Substitutions in a minibinder against a Colletotrichum EthD domain-containing protein

The target was an EthD domain-containing protein from Colletotrichum.

Target sequence: MAYRLLLFLYRKDGITHAEFRDHYEYIHIPLTRELTGSLFPSLHARRYIERSPDGGANVLVGDKSAAGDECDAVVEIAFRDEEAARAFFAATNNGEVEDRLRKDTAHFLDRERMRVVKIGESFETRRDD

Starting binder sequence: MSEETERKFAEFLASLGFSEEEIEELLKSSRAYYFFRFLEEYAEDEFYRTALKERFKRILKEQ

The two are predicted to dock like this:
């Protein structure tokens, strides 16, 4: 049974959304891959929330007054099974690997606002054509 | 950008192997400049040096 997480990530105060994205894509993800090797998730999907010119989220439906409170990225992480997920967590929550990853996230990520939830059942429908 | 800051960034870029022409282009790029904030931490770490070299190469190609 696949083990899947959904993360809600906020940029550190003092950087732009583009700076957050660039650090995550070009520094942090490669660092995580280097440090974890074959334990890296089978899927790591970053979805960056589009910004309006004023810096808040581009809200298409709903209360636009809260656009400034919207996260910078929604991320899905998937592992083949729970055993793979546990191996990854053990490798990244221990010793020097943990220290390096936490030091790097401190440069671009607001960990106090970060949320991580377990995805339960997942369903999708695709158009037949 | 201060003269001291620009000189430090240029010296770092030279240590990564960039030419004077490439350095001039990177000094104009706000995308490259973001990473200078972490220079003291990154300058002696082989992973970060490699990652930044690759990032700066891509920035030059995209311009």
């Amino acid at each position: 049974m696949a083990y899947r997480l959904l993360l809600f990530l906020y940029r550190k105060d003092g950087i732009t959304h583009a700076e957050f994205r660039d650090h995550y894509e070009y520094i942090h993800i490669p660092l995580t891959r280097e440090l974890t090797g074959s334990l890296f998730p089978s899927l790591h999907a970053r979805r960056y929330i589009e910004r309006s010119p004023d810096g808040g989220a581009n809200v298409l439906v709903g209360d636009k007054s809260a656009a400034g409170d919207e996260c910078d990225a929604v991320v899905e992480i998937a592992f083949r099974d729970e055993e793979a997920a546990r191996a990854f967590f053990a490798a990244t929550n221990n010793g020097e690997v943990e220290d390096r990853l936490r030091k790097d996230t401190a440069h671009f990520l607001d960990r106090e606002r970060m949320r991580v939830v377990k995805i339960g059942e997942s369903f999708e429908t695709r158009r037949d054509d | 950008m201060s003269e001291e800051t620009e000189r430090k960034f240029a010296e770092f870029l030279a240590s990564l192997g960039f030419s004077e022409e490439e350095i001039e282009e990177l000094l104009k790029s706000s995308r490259a400049y973001y990473f200078f904030r972490f220079l003291e931490e990154y300058a002696e770490d082989e992973f970060y040096r490699t990652a930044l070299k690759e990032r700066f190469k891509r920035i030059l190609k995209e311009q």

All structures and effects on binding described here were predicted computationally rather than measured in a laboratory.

Round 1 introduced F36Y, F38Y and K61E into the starting binder, the first baseline. Of the replaced residues, only Phe38 had a steady partner, target His107. The resulting interface was predicted to be less stable. Tyr38 lay against target Ile15 instead, and although binder Leu39 gained contacts, the links from binder Arg37 to target Glu19 and from binder Glu41 to target His107 disappeared. The added hydroxyl may have displaced the ring and disturbed its neighbors.

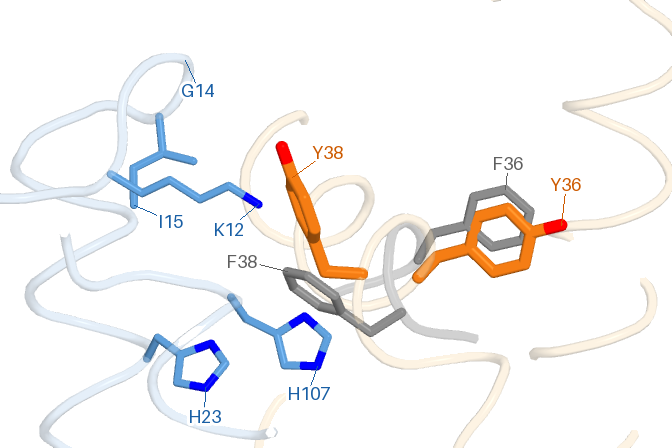
F38Y and F36Y with target Ile15, His23 and His107, showing old side chains in gray, new ones in orange and target residues in blue. Dashes in these pictures mark polar contacts in a single prediction; the text counts only contacts that most of the models share.

Round 2 combined R37N, E41Y and F47L. Binder Arg37 had paired with target Glu19, Glu41 had hydrogen-bonded to target His107, and Phe47 had rested on target Pro30, Leu31 and Glu34. Relative to the baseline, predicted affinity was sharply lowered. The binder could not be placed reliably, perhaps because polar and nonpolar contacts were disrupted together.

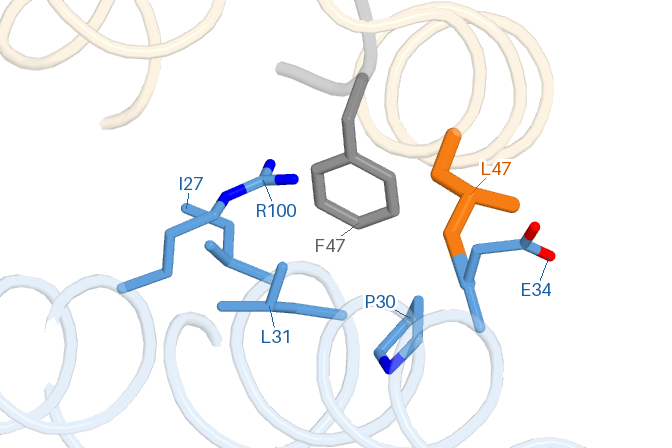
F47L beside target Pro30, Leu31 and Glu34.

Round 3 made E41R and F47A, again replacing the partners of target His107 and the Pro30 patch. Affinity was estimated to be far below that of the baseline. No dependable binding mode emerged. Alanine probably left the patch uncovered, although the charge reversal could also have contributed.

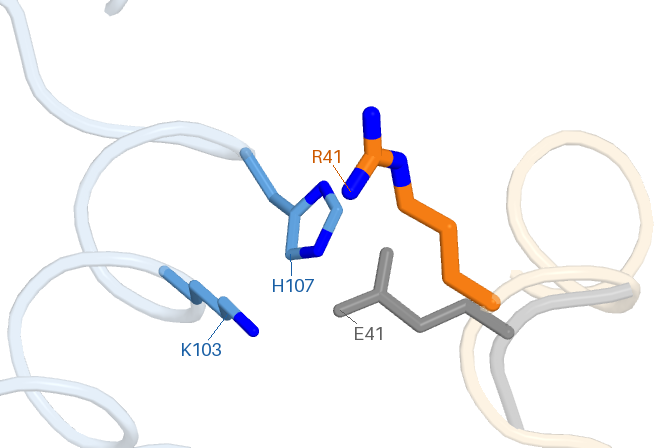
E41R, overlaid on the baseline pose, near target Lys103 and His107.

Round 4 paired Y34F with E41M. Binder Tyr34 had contacted target Glu19 and hydrogen-bonded to target His23, while Glu41 had bonded to target His107. In the model, the pair appeared to leave the binder much worse at binding. Its placement became uncertain, possibly because neither new side chain could preserve those hydrogen bonds.

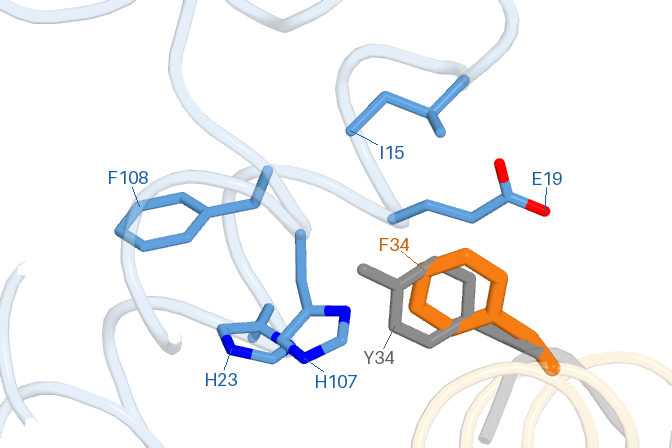
Y34F among target Ile15, Glu19 and His23.

Round 5 tested F38H, D45Q and F47I, altering the rings on target His107 and the Pro30 patch and the loop's salt bridge to target Arg100. Predicted engagement with the target faded markedly. No clear pose remained to explain this, but reduced nonpolar surface and a lost charge were both plausible causes.

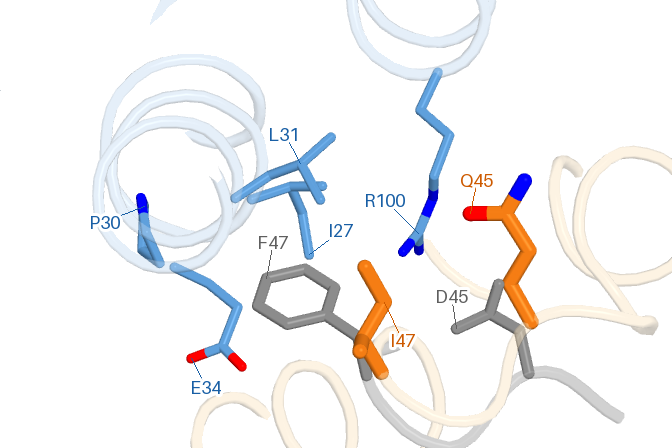
F47I and D45Q, overlaid on the baseline pose, near target Pro30, Leu31 and Arg100.

Round 6 applied F35L, R37M and F47L. Binder Phe35 had lain against target Asp22, His23 and Ile27, and the other two against target Glu19 and the Pro30 patch. The variant was dropped, with far weaker predicted binding. Its orientation was unresolved, and leucine may have been too small to replace one or both rings.

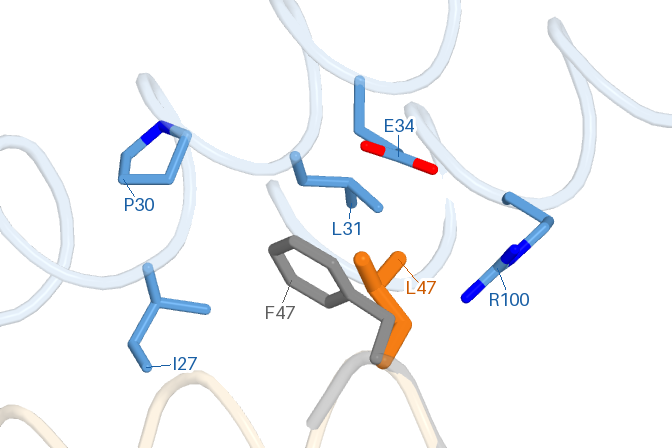
F47L, overlaid on the baseline pose, facing target Pro30, Leu31 and Glu34.

Round 7 placed R55L and R58K in binder helix 4. Arg55 had paired with target Asp22 and leaned on target Tyr26, whereas Arg58 had no steady partner. The interface was predicted to be much more stable, and the variant became the baseline. Leu55 and Lys58 both lay against target Tyr26. Covering that ring with aliphatic carbon apparently outweighed losing the salt bridge and a hydrogen bond from binder Tyr48 to target Asp104.

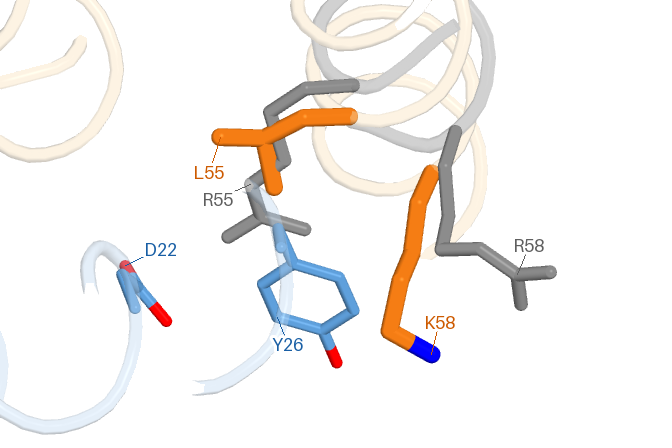
R55L and R58K with target Asp22 and Tyr26.

Round 8 introduced E6R, T50R and A51K. Binder Ala51 had only grazed target Tyr26 and Ile27, and the others had no lasting contact. Computed affinity was raised, and all three substitutions were carried forward. Arg50 formed a salt bridge with target Glu34, Lys51 reached target Pro30, and binder Tyr48 regained its bond to target Asp104. The longer helix 4 side chains probably extended the interface, although none was tested alone.

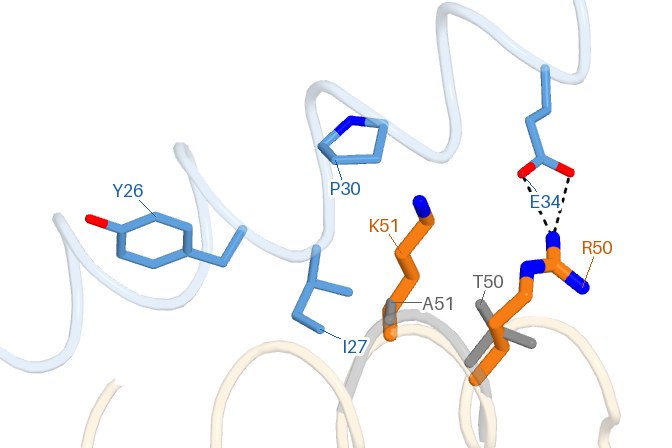
A51K and T50R near target Tyr26, Pro30 and Glu34.

Round 9 combined E41L and F47A. In this baseline, binder Glu41 formed a salt bridge with target Lys103 besides its bond to target His107, and Phe47 still covered the target's Pro30 patch. Affinity was estimated to be far lower. No reliable complex was obtained, consistent with the loss of a large nonpolar anchor, a polar link, or both.

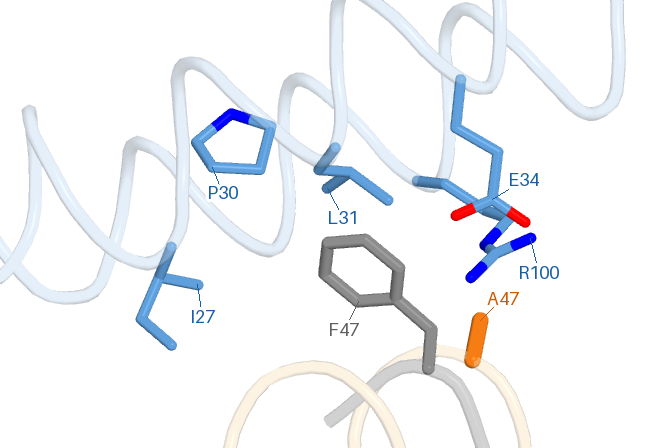
F47A opposite target Pro30, Leu31 and Glu34.

Round 10 made the reversions R50T, L55R and K58R, replacing the partners of target Glu34 and Tyr26. In the model, these left the binder much worse at binding. Arg55 recovered its bridge to target Asp22, but Thr50 lost target Glu34, Arg58 scarcely reached target Tyr26, and binder Tyr48 and Leu52 lost contacts with target Asp104 and Ile27, respectively. This again suggested that helix 4 packing mattered more than the Arg55 bridge.

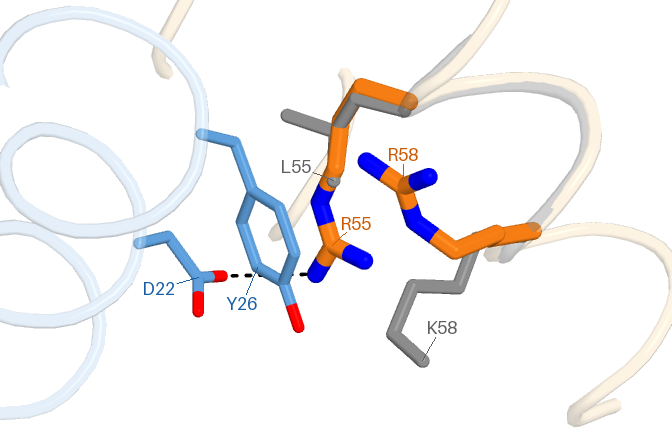
L55R and K58R with target Asp22 and Tyr26.

Round 11 tested E25R in binder helix 2, S29V in the following loop and E54K in helix 4, all at positions without steady target contacts. Predicted engagement fell steeply. The new residues also lacked partners, and only the packing of binder Glu41 against target Lys103 was lost, so the contacts did not explain the size of the decline.

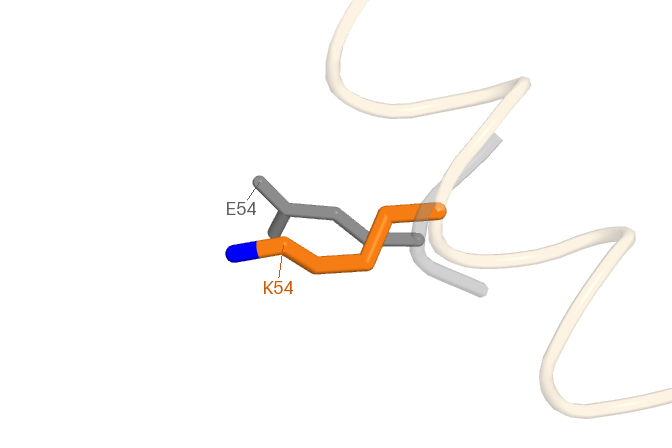
E54K, with no target residue close enough to draw.

Round 12 placed F38V, L39A and E41L in binder helix 3. Phe38 had touched target His107, Glu41 had engaged target Lys103 and His107, and Leu39 had no steady partner. The variant was set aside, with weaker predicted binding. Val38 met target His23 and His107, Leu41 also met that His107, and binder Tyr34 and Tyr42 gained hydrogen bonds to it. These gains may not have offset losing the glutamate's polar links and the contact of binder Leu52 with target Ile27.

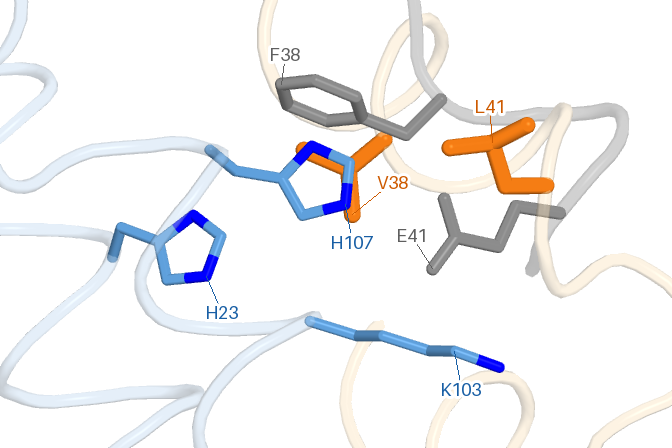
E41L and F38V around target His23, Lys103 and His107.

Round 13 introduced E22Q in binder helix 2 and F36A and L39A in helix 3, replacing residues without lasting target contacts. The interface was predicted to be more stable, and this variant became the baseline. The new side chains made no steady contacts either, leaving the gain unexplained, although an indirect effect on the binder's own packing was possible.

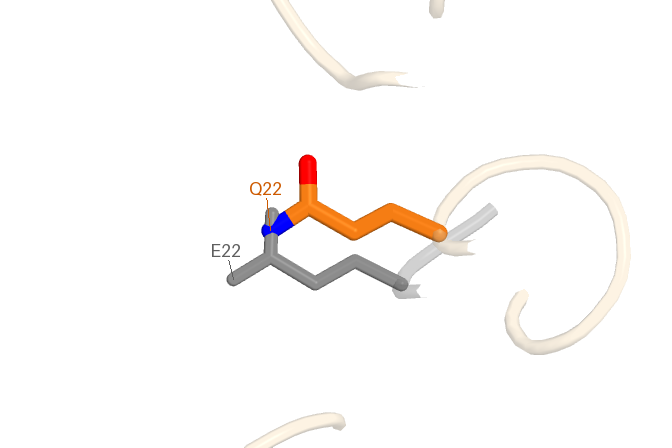
E22Q, with no target residue within drawing range.

Round 14 combined F35Y, F38R and K51G. Binder Phe35 had rested on target His23 and Ile27, Phe38 on target His107, and Lys51 on target Pro30. Relative to the baseline, modelled affinity was greatly lowered. The binder had no dependable placement. Polar groups may have fitted poorly at the two phenylalanine sites, and glycine could have loosened helix 4.

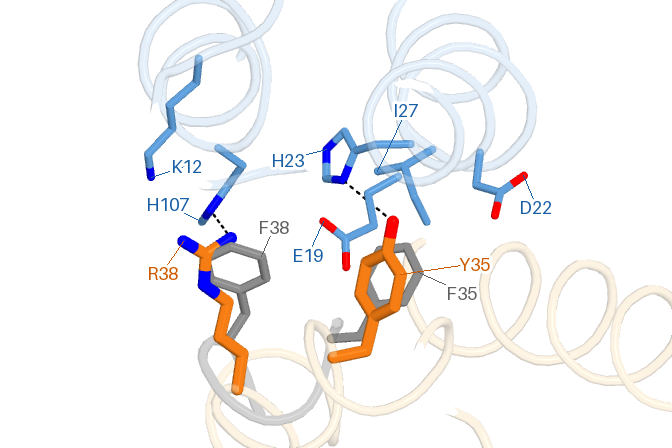
F35Y and F38R near target His23, Ile27 and His107.

Round 15 made Y34F, F38V and K51A. Binder Tyr34 had contacted target Ile15, Glu19 and His23, while the others had touched target His107 and Pro30. Affinity was estimated to be lower than that of the baseline. Phe34 lost target His23 and Ala51 lost target Pro30, although Val38 still reached target His107. Binder Phe35 also shifted from target Ile27 toward Asp22. The missing hydroxyl and shorter side chains plausibly loosened the fit.

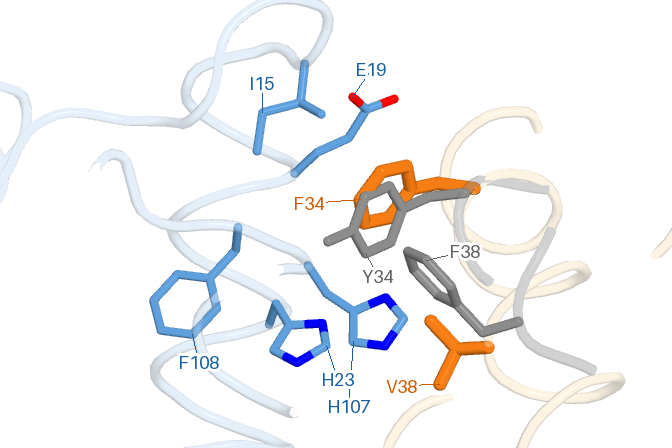
Y34F and F38V with target Ile15, Glu19, His23 and His107.

Round 16 tested Q22E, K28G and D45E. Only binder Asp45 had a steady partner, target Arg100. In the model, the binder appeared worse at binding. Glu45 preserved the salt bridge, but binder Tyr48 lost its bond to target Asp104. The longer acid may have shifted the start of helix 4, though the two helix 2 substitutions could equally have been responsible.

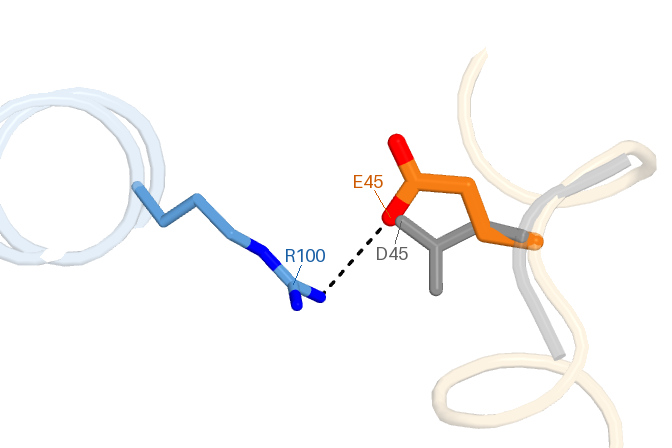
D45E beside target Arg100.

Round 17 applied R31Y, F35Y and D45Y. Binder Arg31 had paired with target Asp22 while lying near the like-charged target Arg21, Phe35 had touched target His23 and Ile27, and Asp45 had paired with target Arg100. Predicted engagement weakened greatly, and no pose could be trusted. Tyrosine could replace neither salt bridge and may have crowded the interface.

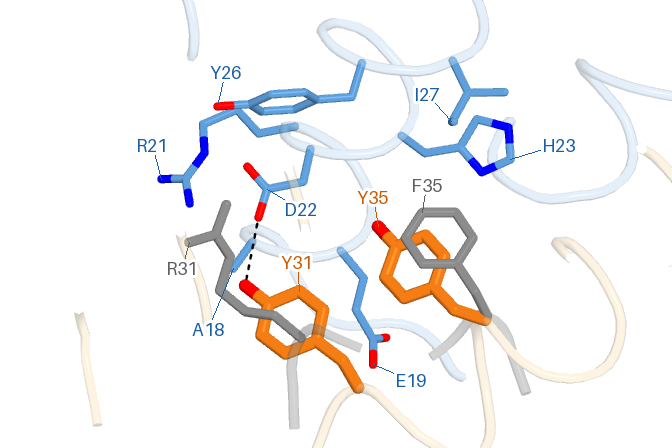
R31Y and F35Y near target Arg21, Asp22, His23 and Ile27.

Round 18 combined F38Y, Y42V and F47K. The binder's two phenylalanines had covered target His107 and the Pro30 patch, while Tyr42 had only brushed target His23, Asp104 and His107. The variant was discarded, with much poorer predicted binding. Its position on the target was uncertain, and a charged lysine on a partly nonpolar patch was one plausible cause.

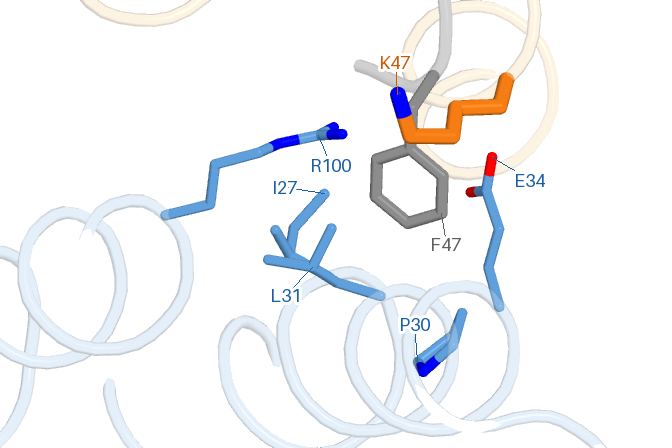
F47K facing target Pro30, Leu31 and Glu34.

Round 19 introduced R31T and F38T, replacing the partners of target Asp22 and His107. The interface was predicted to be much less stable. Thr31 held target Asp22 by a hydrogen bond rather than a salt bridge, Thr38 still touched target His107, and binder Lys58 left target Tyr26. New links from binder Tyr34 to the target His107 backbone and from binder Arg37 to target Glu19 apparently did not compensate for the lost charge and packing.

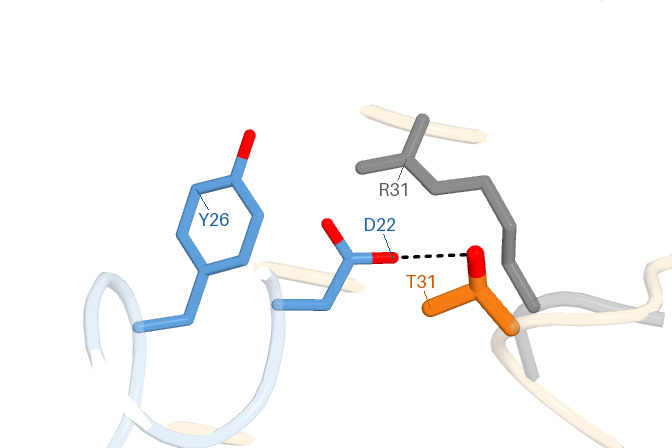
R31T with target Asp22 and Tyr26.

The best design came from round 13 and was predicted to bind far better than the starting binder. It carried E6R, E22Q, F36A, L39A, T50R, A51K, R55L and R58K.

Final binder sequence: MSEETRRKFAEFLASLGFSEEQIEELLKSSRAYYFARFAEEYAEDEFYRRKLKELFKKILKEQ

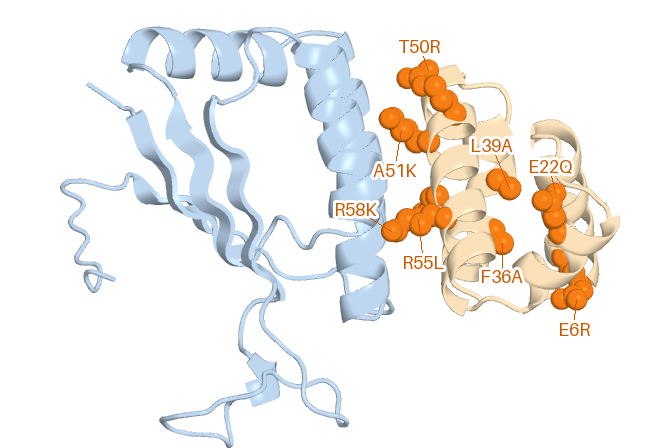
The final complex, with the target in pale blue, the binder in pale orange and side chains that differ from the start as orange spheres.

Overall, the predictions favored an aromatic core on binder helices 3 and 4: Tyr34 hydrogen-bonded to target His23, Phe35 on target His23 and Ile27, Phe38 on target His107, Phe47 on target Pro30, Leu31 and Glu34, and Tyr48 between target Ile27 and Asp104. Beside this core, they favored aliphatic surface, with binder Leu55 and Lys58 on target Tyr26, Leu52 on target Ile27 and Lys51 on target Pro30. Charged binder residues Arg31, Glu41, Asp45 and Arg50 completed the interface by engaging target Asp22, His107, Arg100 and Glu34, respectively.

The predictions disfavored every variant that replaced binder Tyr34, Phe35, Phe38 or Phe47, removed one of those four charges, or restored arginine at position 55. Because substitutions always came in groups, these preferences were inferred from recurring patterns rather than established for single residues.